Target, a glutathione S-transferase family protein from Alphaproteobacteria: MAADIRLIAVPTSPFAARVKIQAYEKGLDLEITDPPGGFGSEQLYALNPFGKIPILMIGDQALVESSAIQEYLEDIHPTPSLRGRDALETARIRAFIRAVDLYLFPLLFTLRGMGASADASARAAVIKDLKQVVARLAELCGDKGYVCGEQLSLADCALAPAYFYTKLFLTAQGAQNPFADHKVFCDWWEKAGGEKSVMRGFDELREAVARKA

Starting antibody Fv, heavy and light variable domains: VH: DVQLQESGPSLVKPSQTLSLTCSVTGDTSKAKALSWIRKFPGNRLEYMGFVLTDTDKFYNPSLKSRISITRDTSKNQYYLDLNSVTTEDTATYYCANYMQVYWGQGTLVTVSA VL: DIVLTQSPATLSVTPGNSVSLSCRASQSSKIVIHWYQQKSHESPRLLIKYDDILQSGIPSRFSGSGSGTDFTLSINSVETEDFGMYFCQQRGLDPFTFGGGTKLEIK

Co-folded model of the target and the binder:
């Protein structure tokens, strides 16, 4: 029997969303529960010393970090695989996820944190940097409608919520969706973005953002 | 528990603007992303569009020059404006949340001279 | 626009029997089917989302299946409360479109 597992998450979390999309693709009915005691609580810090979500509960054990959670889910539910066809393709999948997390999300969080009173010049500089990161990610993205290879992978699961929030935050500022400037991401939107699991992930993020607004 | 309710005129003359309001009560968080759907005589359903945020909206291309969907989040009200109506716009108009789990009861609007 | 063809237009069934309702899409890519029930004098009710996921609160006698262009709503052991109209909707391509409906009625 597989371990009794559940995901501690909130509906707006892009890192929870990548795990949810993976679960949908695998046909897993992953139980989702709220952070115990809320953000900043002693109960949450007892599960993750950094106080962040998502957290995968495996019985009483907590596994932190969305990429590690995803690798664990691949190991215990290997079919369908969201890894590459070989070691190199799998490594490229993981490298893309790292690039999104290291270079794109920090700028998205900076832009989110600026608020309406932030200096317009500072906001424009962050948006410029975001566009540059998207261009560099386009150089890593495959040309067959998926980030890597010809089928949905963990990299597509990571890109989907990043794509969603990049588009949302930039269009709210009157800027264009920077992914639309790159053919590989237009093709990605048409193909990987058309996968049932990804479409569900987008719908859930849209609804979550609307509820929070 | 959330309730959605459409309101507006039941009769509109051709060439006028059809204006409807969807009022959301109860747990309003469940319907902040809102769609309009209409049902023609003969049971044909048409998805008209949605509003999620001020910048995230969709209008059915068949209606795009005539339709506007807006919101007032302070009142939990959502608005449909359909310009230049004809008798072919006679239908029952529904509001529903984006995922179409919660629906209003519908309001029949007749367009006739 | 994506055309959804529902068949049959009317399906007569004795309570207790099982039925299948068909929805065929005009193309196979980017198609996700949701299913709705609409009884007389009621608003539509979501039954199935994303082809085969049962909506919360819907009885387990309802199920969805299919892929590509051919999708099916199944009702095991029809109950008297199940009679009414059934619509499929695609939500994969703009604009979202509905099928013409199947009326489920008592035989």
């Amino acid at each position: 029997m597989a371990a009794d597992i559940r995901l501690i998450a909130v509906p707006t979390s892009p890192f929870a969303a990548r795990v949810k999309i993976q679960a949908y693709e695998k046909g897993l009915d992953l139980e989702i529960t709220d952070p115990p005691g809320g953000f900043g609580s002693e109960q949450l810090y007892a599960l993750n010393p950094f106080g962040k979500i998502p957290i995968l509960m495996i019985g009483d054990q907590a596994l932190v970090e969305s990429s590690a959670i995803q690798e664990y889910l691949e190991d215990i539910h290997p079919t369908p695989s969201l890894r590459g066809r070989d070691a190199l393709e799998t490594a490229r999948i993981r490298a893309f996820i790292r690039a999104v997390d290291l270079y794109l999300f920090p700028l998205l969080f900076t832009l989110r944190g600026m608020g309406a009173s932030a200096d317009a010049s500072a906001r424009a500089a962050v948006i410029k940097d975001l566009k540059q990161v998207v261009a560099r990610l386009a150089e890593l993205c495959g040309d067959k409608g998926y980030v890597c290879g010809e089928q949905l992978s963990l990299a597509d699961c990571a890109l989907a919520p990043a794509y969603f929030y990049t588009k949302l935050f930039l269009t709210a500022q009157g800027a264009q969706n920077p992914f639309a400037d790159h053919k590989v991401f237009c093709d990605w939107w048409e193909k990987a973005g058309g996968e049932k699991s990804v479409m569900r992930g987008f719908d859930e993020l849209r609804e979550a953002v609307a509820r929070k607004a | 528990d959330v309730q959605l309710q459409e309101s507006g005129p039941s009769l509109v003359k051709p060439s006028q603007t059809l204006s409807l309001t969807c009022s959301v009560t109860g747990d309003t968080s469940k319907a902040k992303a809102l769609s309009w759907i209409r049902k023609f005589p003969g049971n044909r359903l048409e998805y008209m569009g949605f509003v999620l945020t001020d910048t995230d909206k969709f209008y059915n291309p068949s209606l795009k020059s005539r339709i506007s969907i807006t919101r007032d989040t302070s009142k939990n009200q959502y608005y449909l404006d359909l310009n230049s109506v004809t008798t072919e716009d006679t239908a029952t108009y529904y509001c529903a949340n984006y995922m179409q789990v919660y629906w209003g009861q519908g309001t029949l609007v007749t367009v006739s001279a | 626009d994506i055309v959804l063809t529902q068949s049959p237009a009317t399906l007569s069934v004795t309570p207790g029997n099982s039925v299948s309702l068909s929805c065929r899409a005009s193309q196979s890519s980017k198609i996700v089917i949701h299913w709705y029930q609409q009884k007389s004098h009621e608003s539509p009710r979501l039954l199935i989302k994303y082809d085969d996921i049962l909506q919360s609160g819907i009885p387990s006698r309802f199920s969805g299946s299919g892929s590509g262009t051919d999708f099916t709503l199944s009702i095991n052991s029809v109950e008297t409360e199940d009679f009414g109209m059934y619509f499929c909707q695609q939500r994969g391509l703009d604009p979202f479109t509905f099928g013409g409906g199947t009326k489920l009625e008592i035989k």

The site was a mostly helical surface spanning target residues 164–172 and 189–213, where the charged side chains of Lys196, Arg200, Asp203, Arg206 and Arg211 lay among hydrophobic ones such as Trp189 and Met199. Numbering is sequential along each chain. Antibody residues are marked heavy or light, and unmarked residues belong to the target. Every structure and outcome described here was predicted by computation, not measured.

## Variant 1

Heavy Asp56Gln with light Tyr50Glu was computed to be strongly unfavorable. In the starting design, heavy Asp56 in CDR-H2 formed a salt bridge with Arg206, while light Tyr50 in CDR-L2 lay against Lys196 and Arg200 and hydrogen-bonded to Asp203. The variant removed a charge and an aromatic ring together, and its binding mode could not be modelled reliably. The starting design remained the parent sequence.

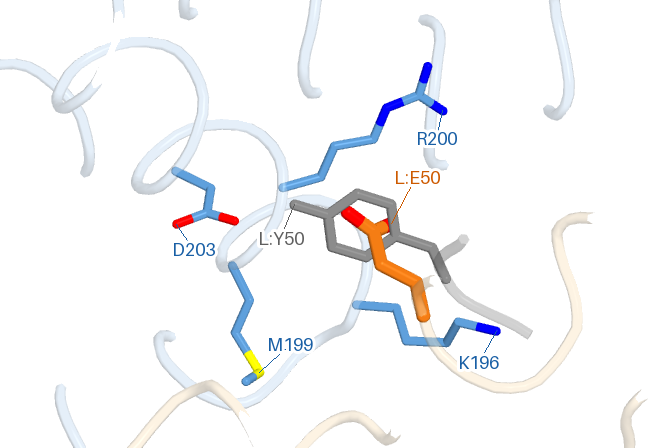
Light Tyr50Glu, with the old side chain in gray, the new one in orange, and target Lys196, Met199, Arg200 and Asp203 in blue. Dashes in these pictures mark polar contacts in a single prediction; the text goes by what most predictions agree on, which may be fewer bonds.

## Variant 2

Heavy Lys30Tyr was computed to be neutral. This CDR-H1 lysine only grazed Glu207 and Arg211. Tyrosine rested against Arg211, and light Tyr50 added packing with Asp203, but the extra contact brought no evident benefit and the edit was not kept.

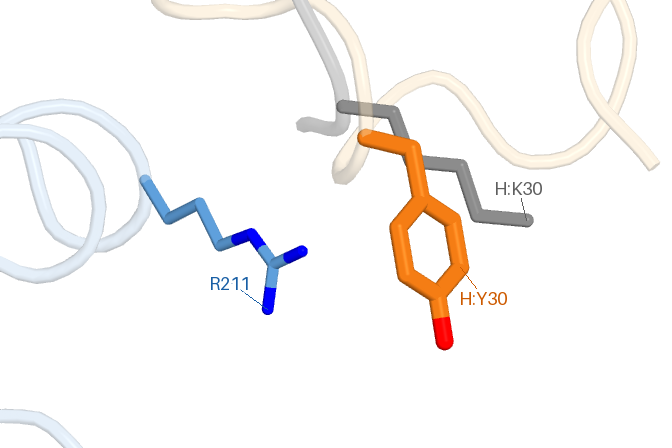
Heavy Lys30Tyr beside target Arg211.

## Variant 3

At the same position, heavy Lys30Asn made no appreciable computed difference. Like lysine, asparagine just brushed Glu207 and Arg211. Charged, aromatic and small polar side chains had fared alike, suggesting a peripheral position, and the lysine stayed.

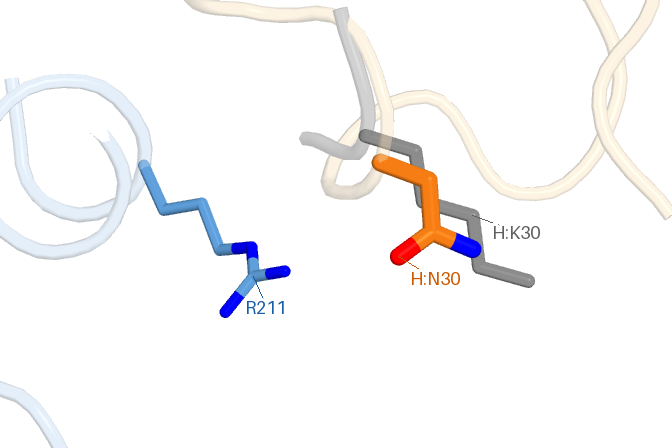
Heavy Lys30Asn near target Arg211.

## Variant 4

Light Tyr50Trp was computed to be highly unfavorable and was discarded. Tryptophan packed against Arg200, Asp203 and Glu204, giving up the tyrosine's contact with Lys196 and its hydrogen bond to Asp203. New heavy-chain contacts with Leu168, Ala172 and Arg206 did not compensate. The larger indole probably fitted poorly where a six-membered ring had lain along the lysine and arginine side chains.

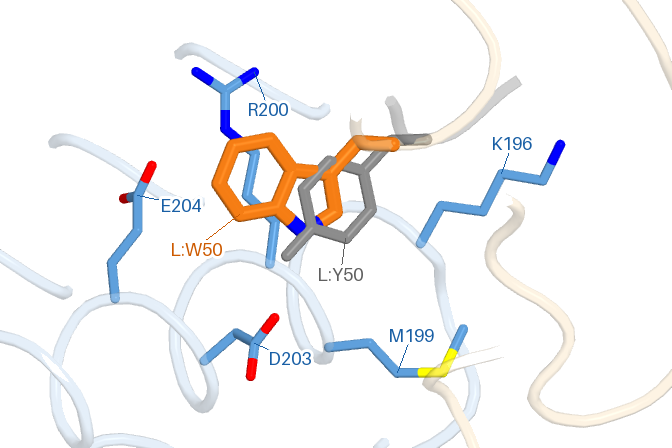
Light Tyr50Trp among target Lys196, Met199, Arg200, Asp203 and Glu204.

## Variant 5

For light Tyr50Asn, the computed effect was strongly unfavorable. No dependable model of the complex emerged, and tyrosine was retained. Asparagine can form hydrogen bonds, but it presumably lacked the reach and broad flat face needed to cover Lys196 and Arg200.

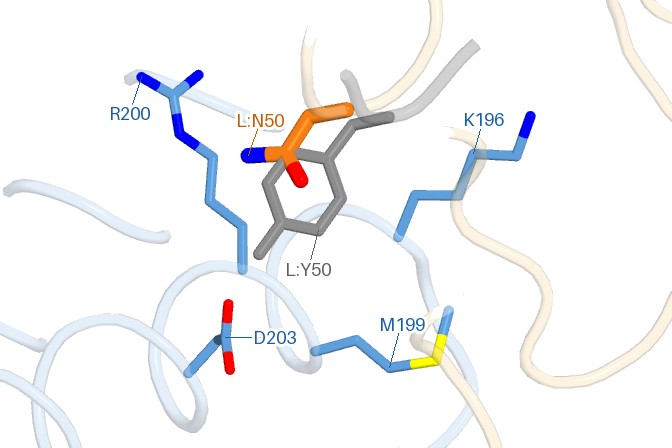
Light Tyr50Asn with target Lys196, Met199, Arg200 and Asp203.

## Variant 6

Light Ile53Trp, in CDR-L2, was computed to be markedly unfavorable and was dropped. Both side chains packed against Arg200. Elsewhere, light Arg91 gained a salt bridge with Asp203, and light Lys49 no longer sat near the like charge of Arg200. These seemingly helpful changes did not explain the result; the bulk of tryptophan may have been hard to accommodate.

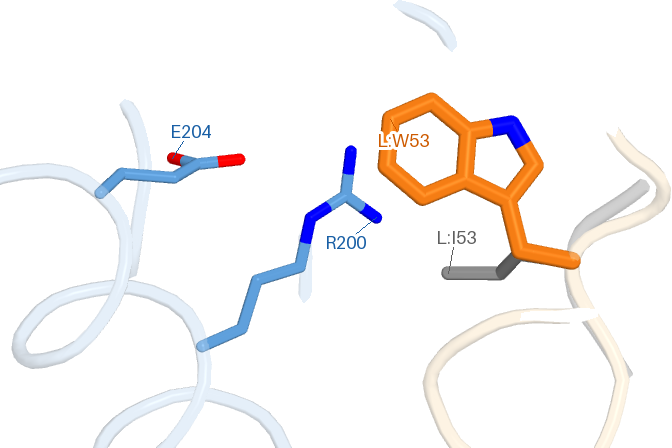
Light Ile53Trp beside target Arg200 and Glu204.

## Variant 7

Heavy Asp56Glu with light Arg91Lys was computed to be favorable. Each edit preserved charge while altering shape. Heavy residue 56 exchanged its salt bridge with Arg206 for a glancing contact with Leu168, and light residue 91, in CDR-L3, shifted its marginal contact from Asp203 to Met199. Heavy Tyr98 in CDR-H3 gained packing against Arg206, which may have helped, although the contacts gave no clear explanation. Both edits entered the parent sequence.

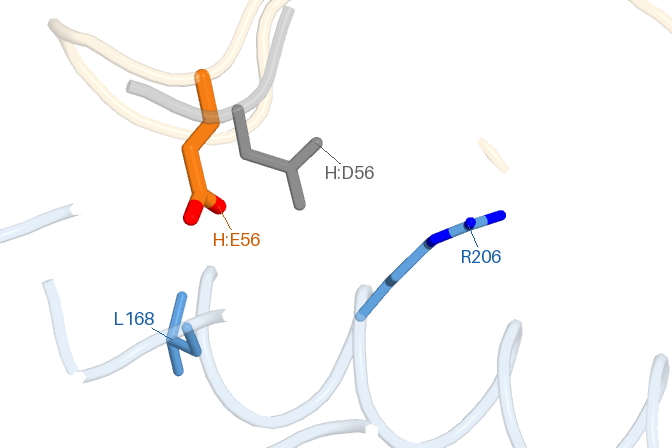
Heavy Asp56Glu with target Leu168 and Arg206.

## Variant 8

The heavy-chain pair Ser29Ile/Leu52Val was computed to be favorable and was carried forward. In CDR-H1, a backbone hydrogen bond from heavy Ser29 to Arg211 gave way to packing by isoleucine, a reasonable partner for the aliphatic part of an arginine. In CDR-H2, the smaller valine preserved the leucine's contacts with Arg206 and Ala210. Light Ile53, meanwhile, loosened its contact with Arg200. The gain could not be assigned to either edit alone.

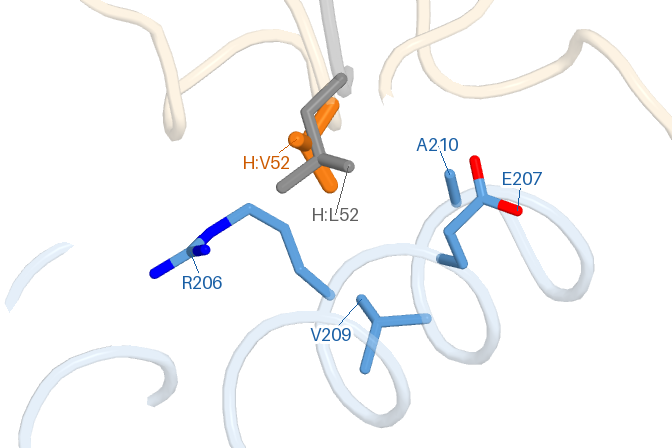
Heavy Leu52Val facing target Arg206, Glu207, Val209 and Ala210.

## Variant 9

Heavy Lys32Leu combined with light Tyr50Trp was computed to be unfavorable. Heavy Lys32 in CDR-H1 had lain along Ala210 and Arg211, which the shorter leucine scarcely reached. Tryptophan kept only the packing against Arg200, and the salt bridge between light Asp52 and Lys196 disappeared. Since the tryptophan had already done poorly alone, the leucine's own effect remained uncertain. Neither edit was adopted.

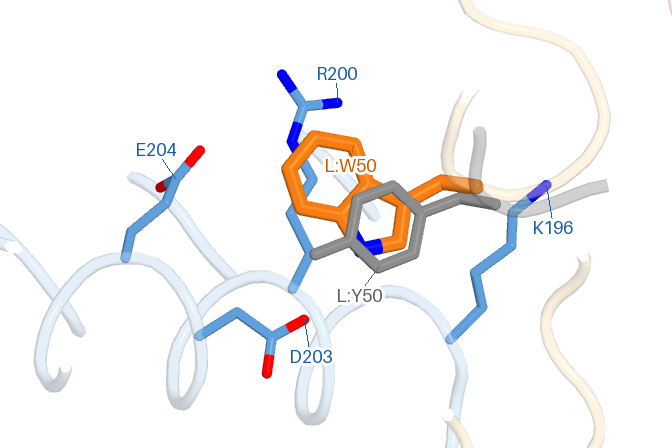
Light Tyr50Trp with target Lys196, Arg200, Asp203 and Glu204.

## Variant 10

Light Pro95His was computed to be favorable and joined the parent sequence. Neither residue at this CDR-L3 position made a persistent contact with the target. Elsewhere, heavy Glu56 formed a salt bridge with Arg206, light Lys30 formed one with Glu195, and heavy Thr55 packed against Thr171. Contacts of heavy Met99 with Glu207 and light Lys30 with Gly194 were lost. Proline restricts the backbone, so replacing it may have let the loop, and with it the interface, settle differently.

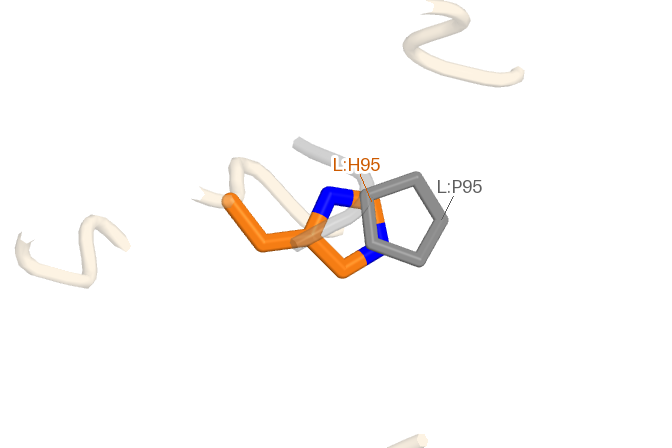
Light Pro95His, with no target residue near enough to be drawn.

## Variant 11

Together, heavy Ile29Phe and light Tyr50Ile were computed to be strongly unfavorable, leaving the parent sequence unchanged. Phenylalanine still met Arg211, and isoleucine still met Lys196 and Arg200, though without the hydrogen bond to Asp203. Heavy Lys32 lost its packing against Ala210 and Arg211, and light Lys91 lost Met199; a new hydrogen bond from light Asp94 to Trp189 did not make up for this. Crowding in CDR-H1, loss of the flat ring in CDR-L2, or both could have been responsible.

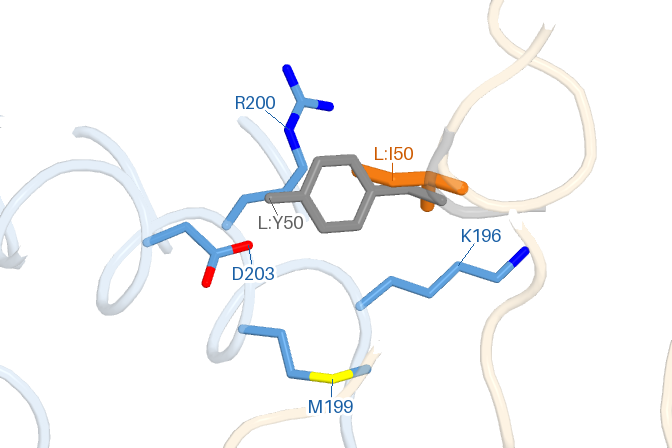
Light Tyr50Ile against target Lys196, Met199, Arg200 and Asp203.

## Variant 12

Light Tyr50Phe/Ile53Thr was computed to be essentially neutral and was not retained. Phenylalanine could not hydrogen-bond to Asp203, but it kept the packing against Lys196 and Arg200 and added Met199. Threonine gave up only a faint contact with Arg200. Unless the two edits offset each other, the size and shape of the ring at light 50 mattered more than its hydroxyl.

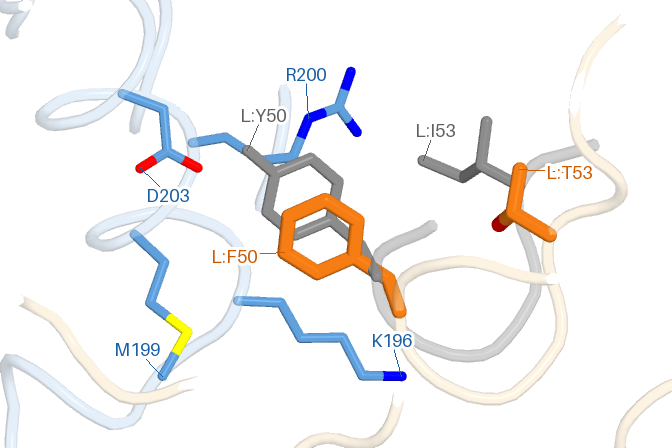
Light Tyr50Phe/Ile53Thr with target Lys196, Met199, Arg200 and Asp203.

## Variant 13

Heavy Val52Ile left the computed outcome about the same, so valine stayed. Both branched side chains packed against Arg206 and Ala210, suggesting room for an extra carbon. Heavy Glu56 lost its salt bridge with Arg206, and heavy Thr55 and Tyr98 lost contact with Thr171 and Glu207, respectively, all at no evident cost.

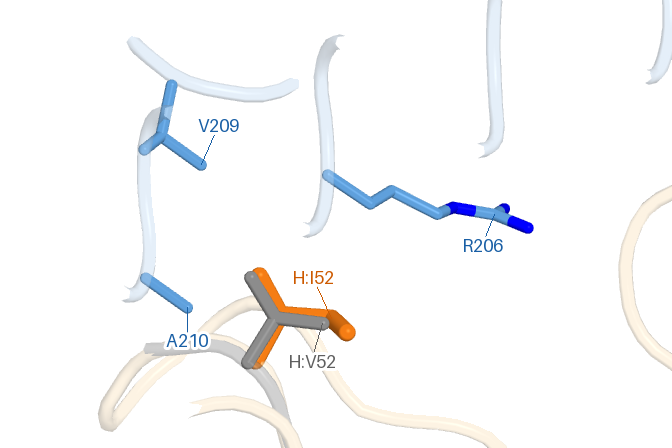
Heavy Val52Ile facing target Arg206, Val209 and Ala210.

## Variant 14

Heavy Glu56Trp with light Leu93Thr was computed to be highly unfavorable and was set aside. Heavy Glu56 had paired with both Lys167 and Arg206, whereas the uncharged tryptophan packed against Phe164, Lys167 and Leu168. In CDR-L3, light Leu93 had contacted Trp189, Gly193, Met199 and Phe202, with a backbone hydrogen bond to Arg206; threonine retained only Trp189. Heavy Phe50 also lost its packing against Arg206. Weakened charge pairing and a less filled hydrophobic patch were both plausible causes.

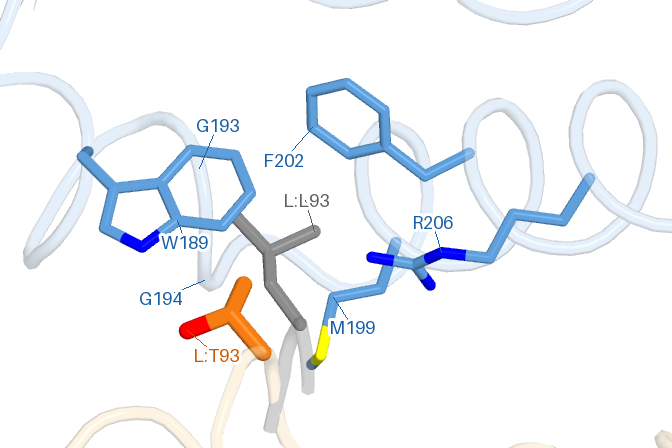
Light Leu93Thr among target Trp189, Gly193, Gly194, Met199, Phe202 and Arg206.

## Variant 15

Light Val32Ala/Leu93Ser was computed to be neutral and was not carried forward. In CDR-L1, alanine kept the valine's contact with Lys196 but lost Met199. Serine packed against Trp189 and hydrogen-bonded to the backbone of Trp189, Glu190 and Gly194, while its own backbone bonded to that of Gly193. These polar contacts may have replaced the leucine's hydrophobic packing. Light Lys30 and Lys91 also lost their respective salt bridges with Glu195 and Asp203.

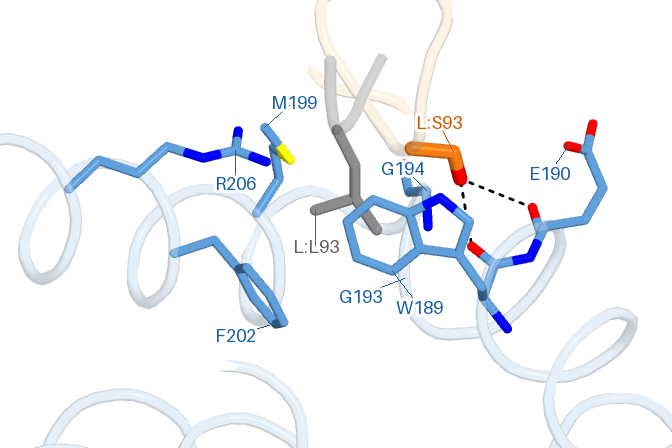
Light Leu93Ser among target Trp189, Glu190, Gly193, Gly194, Met199, Phe202 and Arg206.

## The resulting design

The best design was variant 10, carrying heavy Ser29Ile/Leu52Val/Asp56Glu and light Arg91Lys/Pro95His. It was computed to be far more favorable than the starting design, and its interface was predicted with confidence.

Final sequence: VH: DVQLQESGPSLVKPSQTLSLTCSVTGDTIKAKALSWIRKFPGNRLEYMGFVVTDTEKFYNPSLKSRISITRDTSKNQYYLDLNSVTTEDTATYYCANYMQVYWGQGTLVTVSA VL: DIVLTQSPATLSVTPGNSVSLSCRASQSSKIVIHWYQQKSHESPRLLIKYDDILQSGIPSRFSGSGSGTDFTLSINSVETEDFGMYFCQQKGLDHFTFGGGTKLEIK

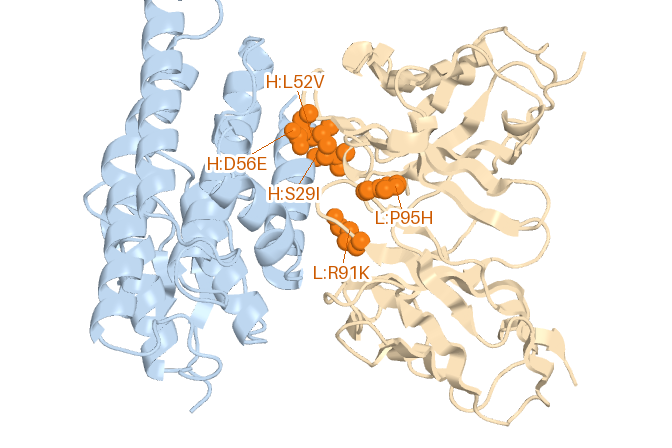
The final complex, with the target in pale blue, the antibody in pale orange and the side chains that differ from the start as orange spheres.

## What the target favored

The predictions most clearly favored a six-membered aromatic ring at light 50, lying against Lys196 and Arg200. Tyrosine served, as did phenylalanine in a paired edit. The modelled interface also rested on heavy Tyr98 at Asp203 and Arg206, and on acidic partners for the target's basic residues: light Asp51 for Lys196, light Asp94 for Arg206, and heavy Glu56 for Lys167 and Arg206. Of these, only heavy 56 was varied, and its bridge to Arg206 appeared dispensable.

At the edge formed by Ala210 and Arg211, the predictions favored aliphatic side chains, with isoleucine at heavy 29 and valine or isoleucine at heavy 52, alongside heavy Lys32. Heavy 30 was permissive. In CDR-L3, the best design had lysine at light 91, near Met199 and Asp203, and histidine in place of proline at light 95, an apparently indirect benefit. Light 93 accepted either a leucine covering the hydrophobic patch or, together with light Ala32, a serine bonding to the target's backbone.

The edits to avoid, on these predictions, were tryptophan at light 50 or 53 and asparagine at light 50. Glutamate or isoleucine at light 50, phenylalanine at heavy 29, leucine at heavy 32, glutamine or tryptophan at heavy 56, and threonine at light 93 were also suspect, although each was tested only in a pair.